A tyrosine stands out among the loops that form this binding site, set beside a phenylalanine and near a run of mostly hydrophobic residues. The target is a PAAR domain-containing protein from Betaproteobacteria, and its partner is a 65-residue minibinder.

Target sequence: MAQRPVIRKGDTTSHGGVVVTGDETVVIFGQPMARVGDQVTCPRCNGTHVIVEGIETTGSDRKTALEGMKTSCGATLIASQRFYQLG

Starting binder: MSEELLRKVKSLMREAFKERGLSASEFSIARAFDRRLEENGIHHKEIEINGFDLTDDVKEELLNQ

Modelled complex:
């Protein structure tokens, strides 16, 4: 089963960025779950960056972001928790 | 992980379902379960199974009672 950890606000990217928004109604170990369209910072890439990949889930208004999925500048998301996984 | 820990963790998941209801979303259950782990001093890294798989397993067990 190709399961991948759920991404949360505060998680990092392969470019050294940080996920800075999430779904405040869906909290995983104290941090909001990240979704497609959530904002990320990027120290390598100027401009606004967002998560662009996700999967459909119930209980969230947008697709849920998982480890290894992409941001708009091509960075990959890195999870800080591995207990809750989807795929 | 030990059989003792697994038994305890499943007990906490059953309490989460009791609090939120069997038809509650997996995220609602996760919130209730996460609080119970904290209250019992259990770090989620100690649990070697996927939390959503654990949730599904416990829900199925409760539905078959």
């Amino acid at each position: 089963m190709a399961q991948r950890p759920v991404i949360r606000k505060g998680d990092t990217t392969s470019h050294g960025g940080v996920v800075v928004t999430g779904d405040e109604t869906v909290v995983i170990f104290g941090q909001p779950m990240a979704r497609v369209g959530d904002q990320v910072t990027c120290p390598r890439c100027n401009g606004t960056h967002v998560i662009v990949e996700g999967i459909e889930t119930t209980g969230s208004d947008r697709k849920t972001a998982l480890e290894g999925m992409k941001t708009s500048c091509g960075a990959t998301l890195i999870a800080s928790q591995r207990f809750y996984q989807l795929g | 992980m030990s059989e003792e820990l697994l038994r305890k963790v499943k007990s906490l998941m059953r309490e989460a379902f009791k609090e939120r209801g069997l038809s509650a979303s997996e995220f609602s259950i996760a919130r209730a379960f996460d609080r119970r782990l904290e209250e019992n001093g259990i770090h989620h890294k100690e649990i070697e199974i996927n939390g959503f798989d654990l949730t599904d397993d416990v829900k199925e067990e409760l539905l078959n009672q």

The binder's second helix lies against the target's Val26, Phe29, Met33, Phe83 and Tyr84, while the following loop and third helix meet the stretch from Phe83 to Leu86. Structures and binding outcomes alike come from a computer model, not from measurement. Each step edits the template, meaning the best design so far.

## Step 1: Position 8

What does Lys8→Arg do in the binder's first helix?

Prediction: A large loss of predicted affinity. Lys8 has no steady contact with the target, yet the arginine variant cannot be placed confidently. The contacts do not explain this.

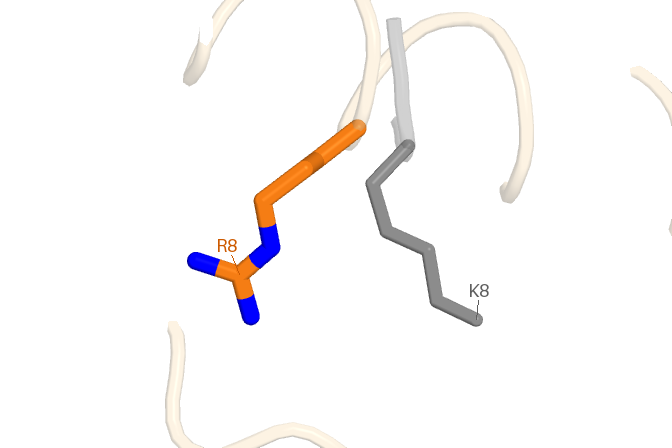
Lys8→Arg, with the old side chain gray and the new one orange; target residues, blue in close-ups, are too distant to appear here. Each close-up shows one of several predicted models, with close polar atoms joined by dashes; the discussion ignores those that don't recur across predictions.

## Step 2: Across the helices

What if Lys8→Arg comes with Arg31→Glu and Thr55→Ile?

Prediction: The trio is predicted to stabilize the complex, and this design becomes the template. None of the old residues touches the target steadily, nor does Arg8. Glu31 now brushes target Val27, and Ile55 grazes target Tyr84. These light contacts may help, but neither edit is tested alone.

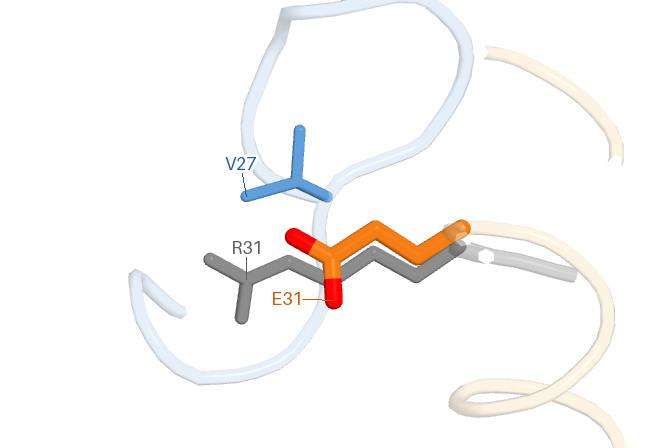
Arg31→Glu beside target Val27.

## Step 3: A larger ring

How does the template take Phe27→Trp, Asn50→Glu and Leu54→His?

Prediction: Predicted affinity falls sharply. In the second helix, Trp27 keeps target Val26 and Met33 and adds Ile28. In the loop, Glu50 holds target Gln85 but loses asparagine's hydrogen bond to Gln3, perhaps because a carboxylate cannot donate one. His54 gives up a faint contact with target Phe83. Any of these edits could be responsible.

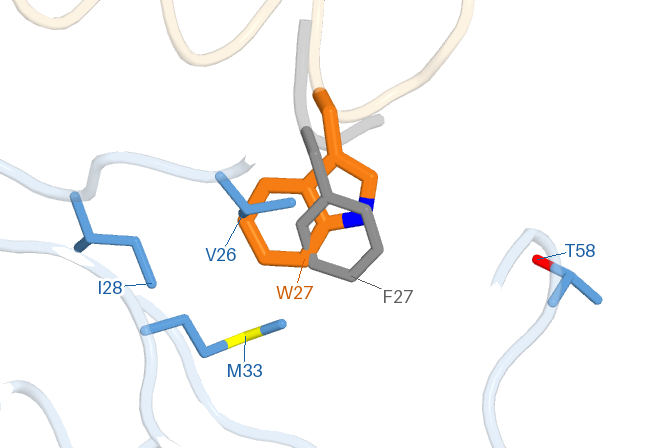
Phe27→Trp with target Val26, Ile28, Met33 and Thr58.

## Step 4: A proline

What follows from Glu26→Pro in the second helix?

Prediction: A predicted gain, and Pro26 joins the template. Glutamate only skims target Leu86 and proline makes no steady contact, so the contacts offer no explanation. Proline's restricted backbone may help set the shape of this early part of the helix.

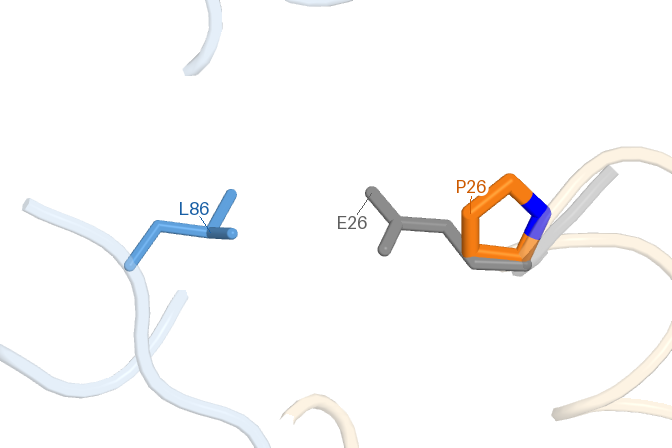
Glu26→Pro near target Leu86.

## Step 5: Threonine and arginines

What happens with Phe27→Thr, Asn50→Arg and Phe52→Arg?

Prediction: These edits are predicted to destabilize the complex severely, leaving no reliable binding arrangement. In the template, Phe27 rests on target Val26, Met33 and Thr57, Asn50 bonds to target Gln3 and Gln85, and Phe52 covers target Tyr84, Gln85 and Leu86. Replacing both rings with polar groups probably sacrifices much hydrophobic packing.

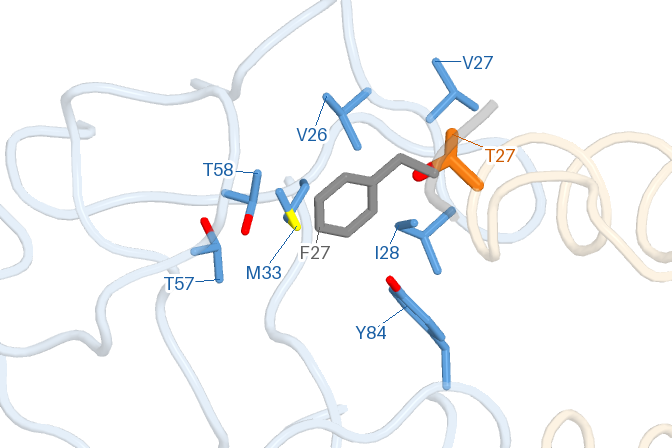
Phe27→Thr among target residues including Val26, Met33 and Thr57.

## Step 6: An added hydroxyl

How does Phe27→Tyr fare alone?

Prediction: Predicted affinity is about unchanged, and the template keeps phenylalanine. Tyrosine still lies against target Val26 and Met33, though no longer Thr57. The shared ring seems to do the work, with no evident benefit from the hydroxyl.

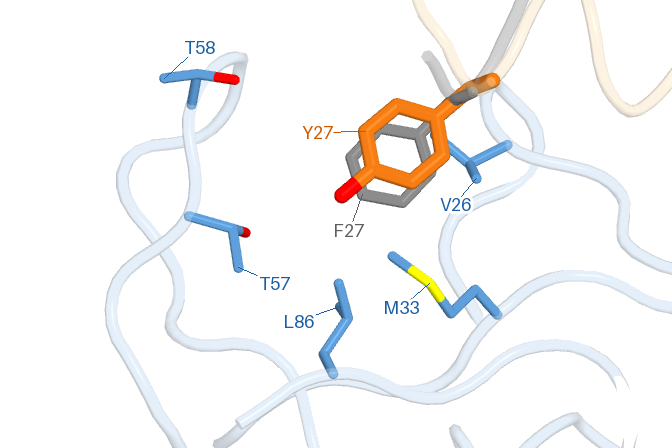
Phe27→Tyr with target Val26, Met33, Thr57, Thr58 and Leu86.

## Step 7: Positions 34, 51 and 52

What comes of Asp34→Tyr, Gly51→Val and Phe52→Lys?

Prediction: A steep predicted loss, with the binder's placement uncertain. Asp34, in the second helix, normally hydrogen-bonds to the target's Phe29 backbone and to Tyr84. In the third helix, Gly51 bonds to the target's Phe83 backbone, and Phe52 supplies aromatic packing. All these anchors change together, so their costs cannot be separated.

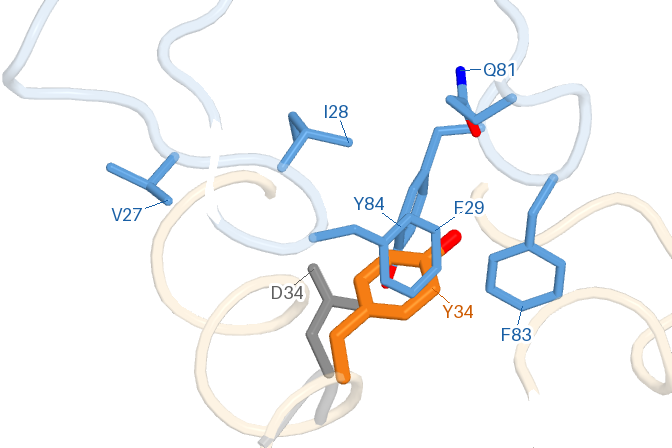
Asp34→Tyr overlaid on the template's pose, near target Phe29, Phe83 and Tyr84.

## Step 8: Position 51

What about Gly51→Lys by itself?

Prediction: Predicted affinity drops far below the template's, and no convincing complex forms in the model. Glycine makes a backbone-to-backbone hydrogen bond with target Phe83. That close approach may leave no room for a side chain, or require backbone angles that glycine adopts most easily.

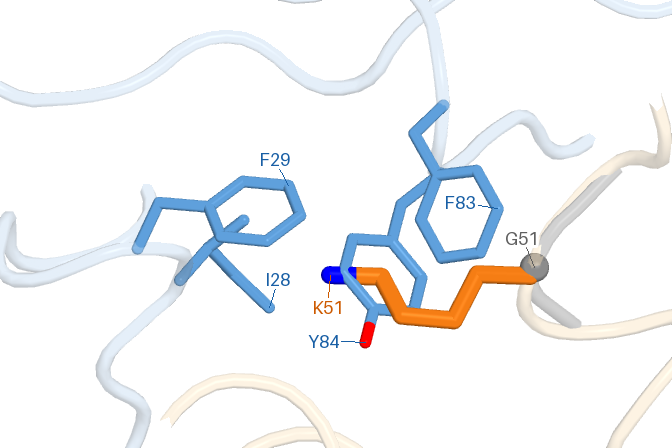
Gly51→Lys overlaid on the template's pose, near target Ile28, Phe29, Phe83 and Tyr84.

## Step 9: Leucine at 34

What does Asp34→Leu do alone?

Prediction: It is predicted to destabilize the complex greatly, and the binder finds no clear seat. Leucine resembles aspartate in shape, but its side chain cannot hydrogen-bond to the target's Phe29 backbone or Tyr84. Despite its aromatic neighbours, this spot appears to need a polar group.

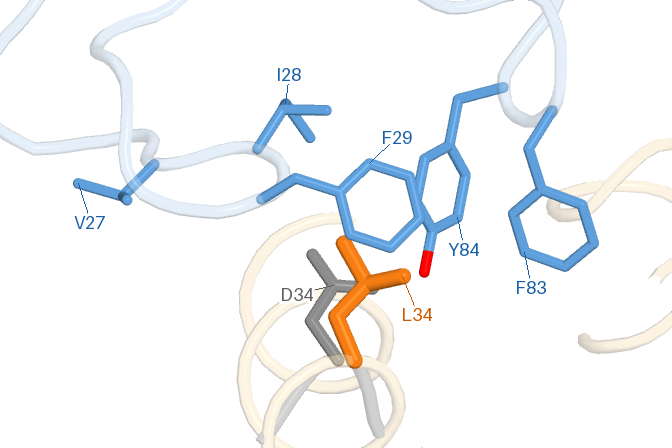
Asp34→Leu overlaid on the template's pose, near target Ile28, Phe29 and Tyr84.

## Step 10: Positions 27, 33 and 53

Where do Phe27→Ile, Phe33→Tyr and Asp53→Lys lead?

Prediction: To a large predicted loss, without a dependable model of the complex. Isoleucine removes the flat ring lying on target Val26 and Met33. Tyrosine adds a hydroxyl where Phe33 meets target Phe83, and lysine reverses a charge near target Gln3. Which matters most is unresolved.

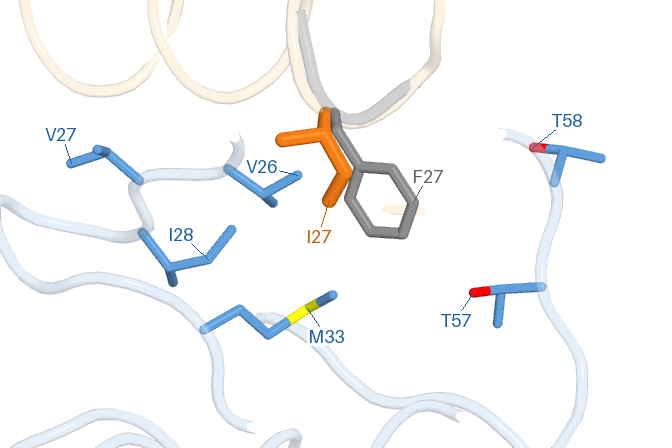
Phe27→Ile overlaid on the template's pose, near target Val26, Met33 and Thr57.

## Step 11: Along the second helix

How do Glu31→Leu, Phe33→Tyr and Asp34→Leu work together?

Prediction: Predicted affinity plunges, and the binding geometry is unclear. The old residues contact target Val27, Phe83, Phe29 and Tyr84. Leu34 alone carries a heavy cost in step 9, so this result says little about its companions.

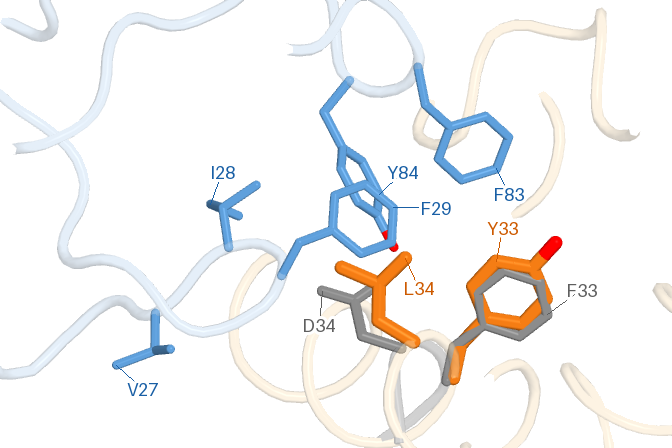
Asp34→Leu and Phe33→Tyr overlaid on the template's pose, near target Phe29, Phe83 and Tyr84.

## Step 12: Related side chains

What is the effect of Asp34→Asn, Phe52→Leu and Leu54→Phe?

Prediction: The predicted loss is large, and no trustworthy placement emerges. Asparagine removes the charge facing target Phe29 and Tyr84, leucine replaces the ring against target Tyr84 to Leu86, and phenylalanine adds bulk near target Phe83. Chemical resemblance is not enough in this combination.

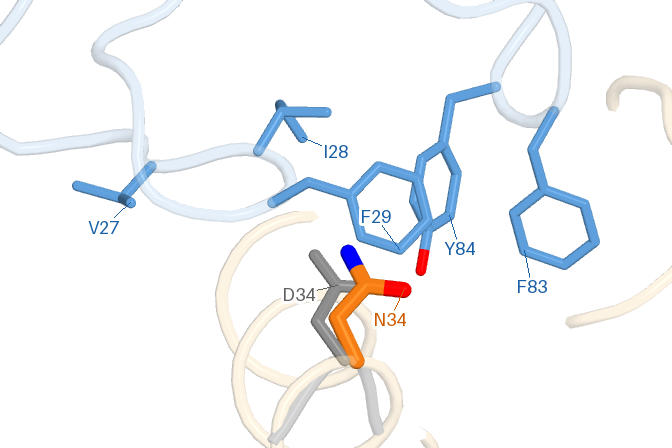
Asp34→Asn overlaid on the template's pose, near target Ile28, Phe29 and Tyr84.

## Step 13: Position 5

What does Leu5→Phe do in the first helix?

Prediction: Predicted affinity holds about level, and the edit is not kept. Neither side chain contacts the target steadily, which fits the lack of effect.

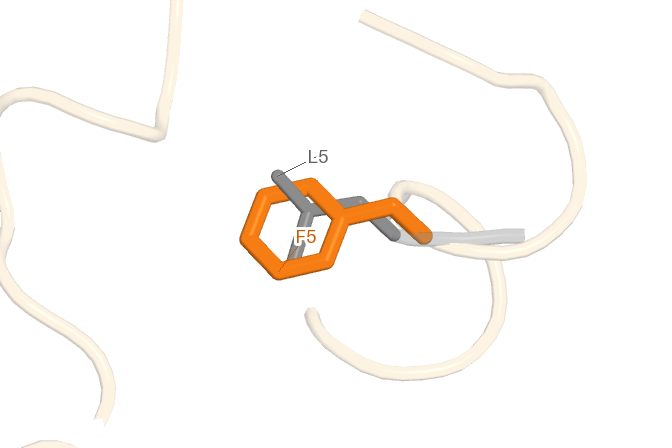
Leu5→Phe, with no target residue near enough to draw.

## Step 14: Positions 5, 30 and 43

What if Leu5→Phe is joined by Ala30→Thr and His43→Asp?

Prediction: Predicted affinity rises, and all three edits enter the template. Ala30 touches only target Tyr84, whereas threonine also reaches Ile28 and hydrogen-bonds to the Val27 backbone. Its methyl and hydroxyl suit a hydrophobic patch with an accessible main chain. Nearby, Phe27 gains target Leu86, and Glu31 settles against target Val27. Positions 5 and 43 make no steady contact before or after, so Thr30 is a plausible cause, though it is never isolated.

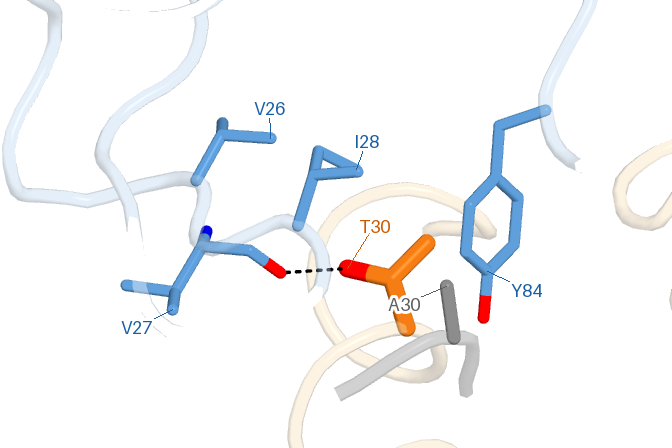
Ala30→Thr with target Val26, Val27, Ile28 and Tyr84.

## Step 15: Positions 27, 34 and 54

How does the template respond to Phe27→Gln, Asp34→Val and Leu54→Lys?

Prediction: The set is predicted to destabilize the complex badly, with no well-defined bound structure. Glutamine brings an amide to the hydrophobic patch around target Val26, while valine cannot bond to target Phe29 and Tyr84 as aspartate does. Both look mismatched in polarity. Lysine replaces a leucine that only grazes target Phe83.

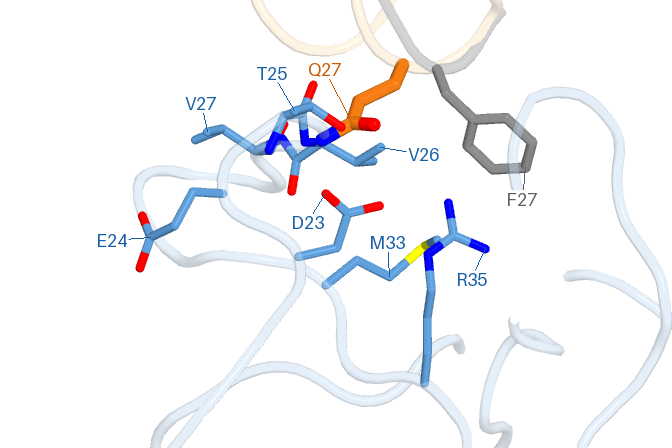
Phe27→Gln overlaid on the template's pose, near target Thr25, Val26, Val27 and Met33.

## Step 16: Positions 27, 31 and 49

What results from Phe27→Asn, Glu31→Arg and Ile49→Val?

Prediction: Predicted affinity falls a long way. Asn27 bonds to the backbone of target Thr25 and Val27 and keeps Val26, but loses Met33, Thr57 and Leu86. Arg31 adds a bond to the target's Glu24 backbone, and Val49, like isoleucine, skims target Phe83. Binder Leu37 and His44 gain packing, but Thr30 loses its hold on target Val27 and Ile28. The new contacts apparently fail to repay those lost.

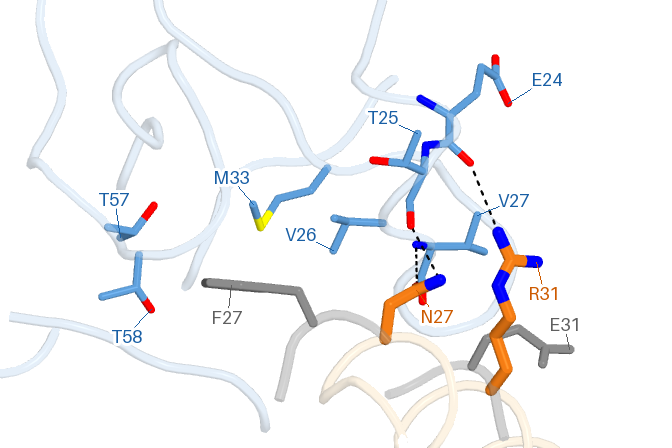
Phe27→Asn and Glu31→Arg with target residues including Glu24, Thr25, Val26 and Val27.

## Step 17: A longer acid

How does Asp34→Glu compare?

Prediction: A clear predicted loss, though milder than with leucine. Glutamate keeps the hydrogen bonds to target Phe29 and Tyr84 and also touches Ile28. However, Phe27 loses target Leu86, Thr30 loses its bond to target Val27, and Glu31 no longer rests on that valine. The extra methylene may nudge the helix out of position.

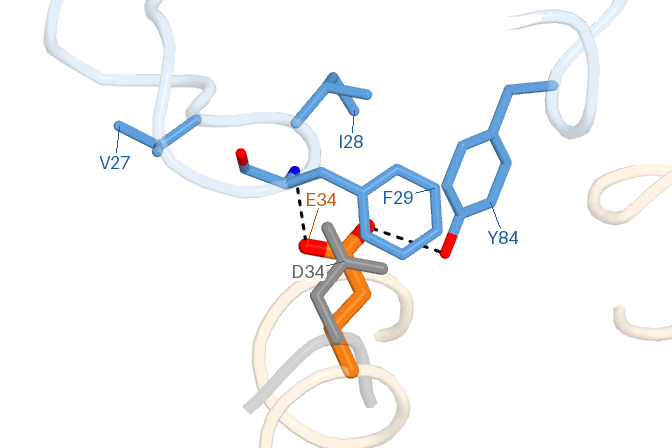
Asp34→Glu with target Val27, Ile28, Phe29 and Tyr84.

## Step 18: The loop and third helix

What do Asp43→His, Gly51→Pro and Ile55→Gln bring?

Prediction: A heavy predicted loss, with no credible placement of the binder. Asp43 has no steady target contact, and Ile55 only brushes target Tyr84. Suspicion falls on proline, which lacks a backbone NH and constrains the chain where glycine bonds to target Phe83. That fits step 8, but the other edits may contribute.

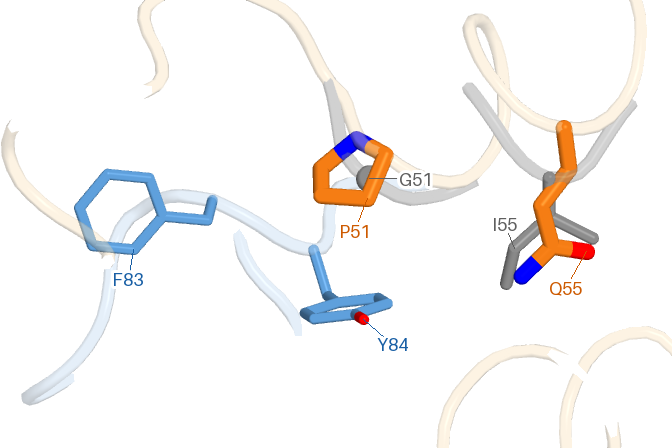
Gly51→Pro and Ile55→Gln with target Phe83 and Tyr84.

## What does this target want?

The best design comes from step 14. It carries Leu5→Phe, Lys8→Arg, Glu26→Pro, Ala30→Thr, Arg31→Glu, His43→Asp and Thr55→Ile. Its interface is confidently modelled, and its predicted affinity is far above the starting binder's.

Final binder: MSEEFLRRVKSLMREAFKERGLSASPFSITEAFDRRLEENGIDHKEIEINGFDLIDDVKEELLNQ

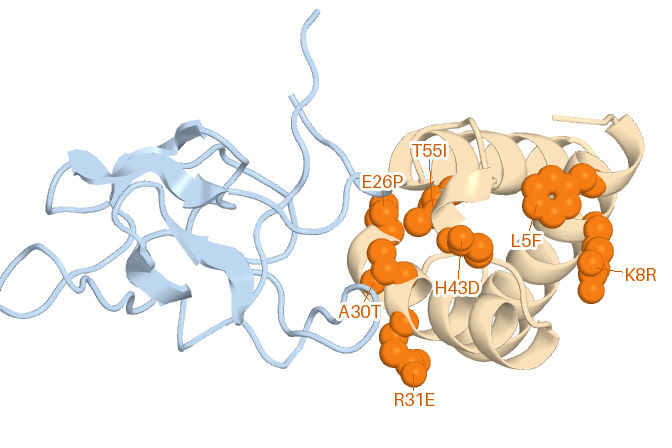
The final complex, with the target pale blue, the binder pale orange and side chains that differ from the start as orange spheres.

In the binder's second helix, the predictions favor phenylalanine or tyrosine at 27, against target Val26 and Met33, and aspartate at 34, bonded to the target's Phe29 backbone and Tyr84. Pro26 helps on its own, while Thr30 and Glu31, both against target Val27, arrive in favorable combinations.

Further along, they favor glycine at 51 for the backbone pairing with target Phe83, a residue also surrounded by binder Phe33, His44 and Ile47. The best design keeps the Asn50 amide for target Gln3 and Gln85 and the Phe52 ring for target Tyr84 to Leu86, although neither position is edited alone.

The predictions argue against a longer or hydrophobic side chain at 34, against replacing Gly51 and, from combined edits only, against giving up the rings at 27 and 52.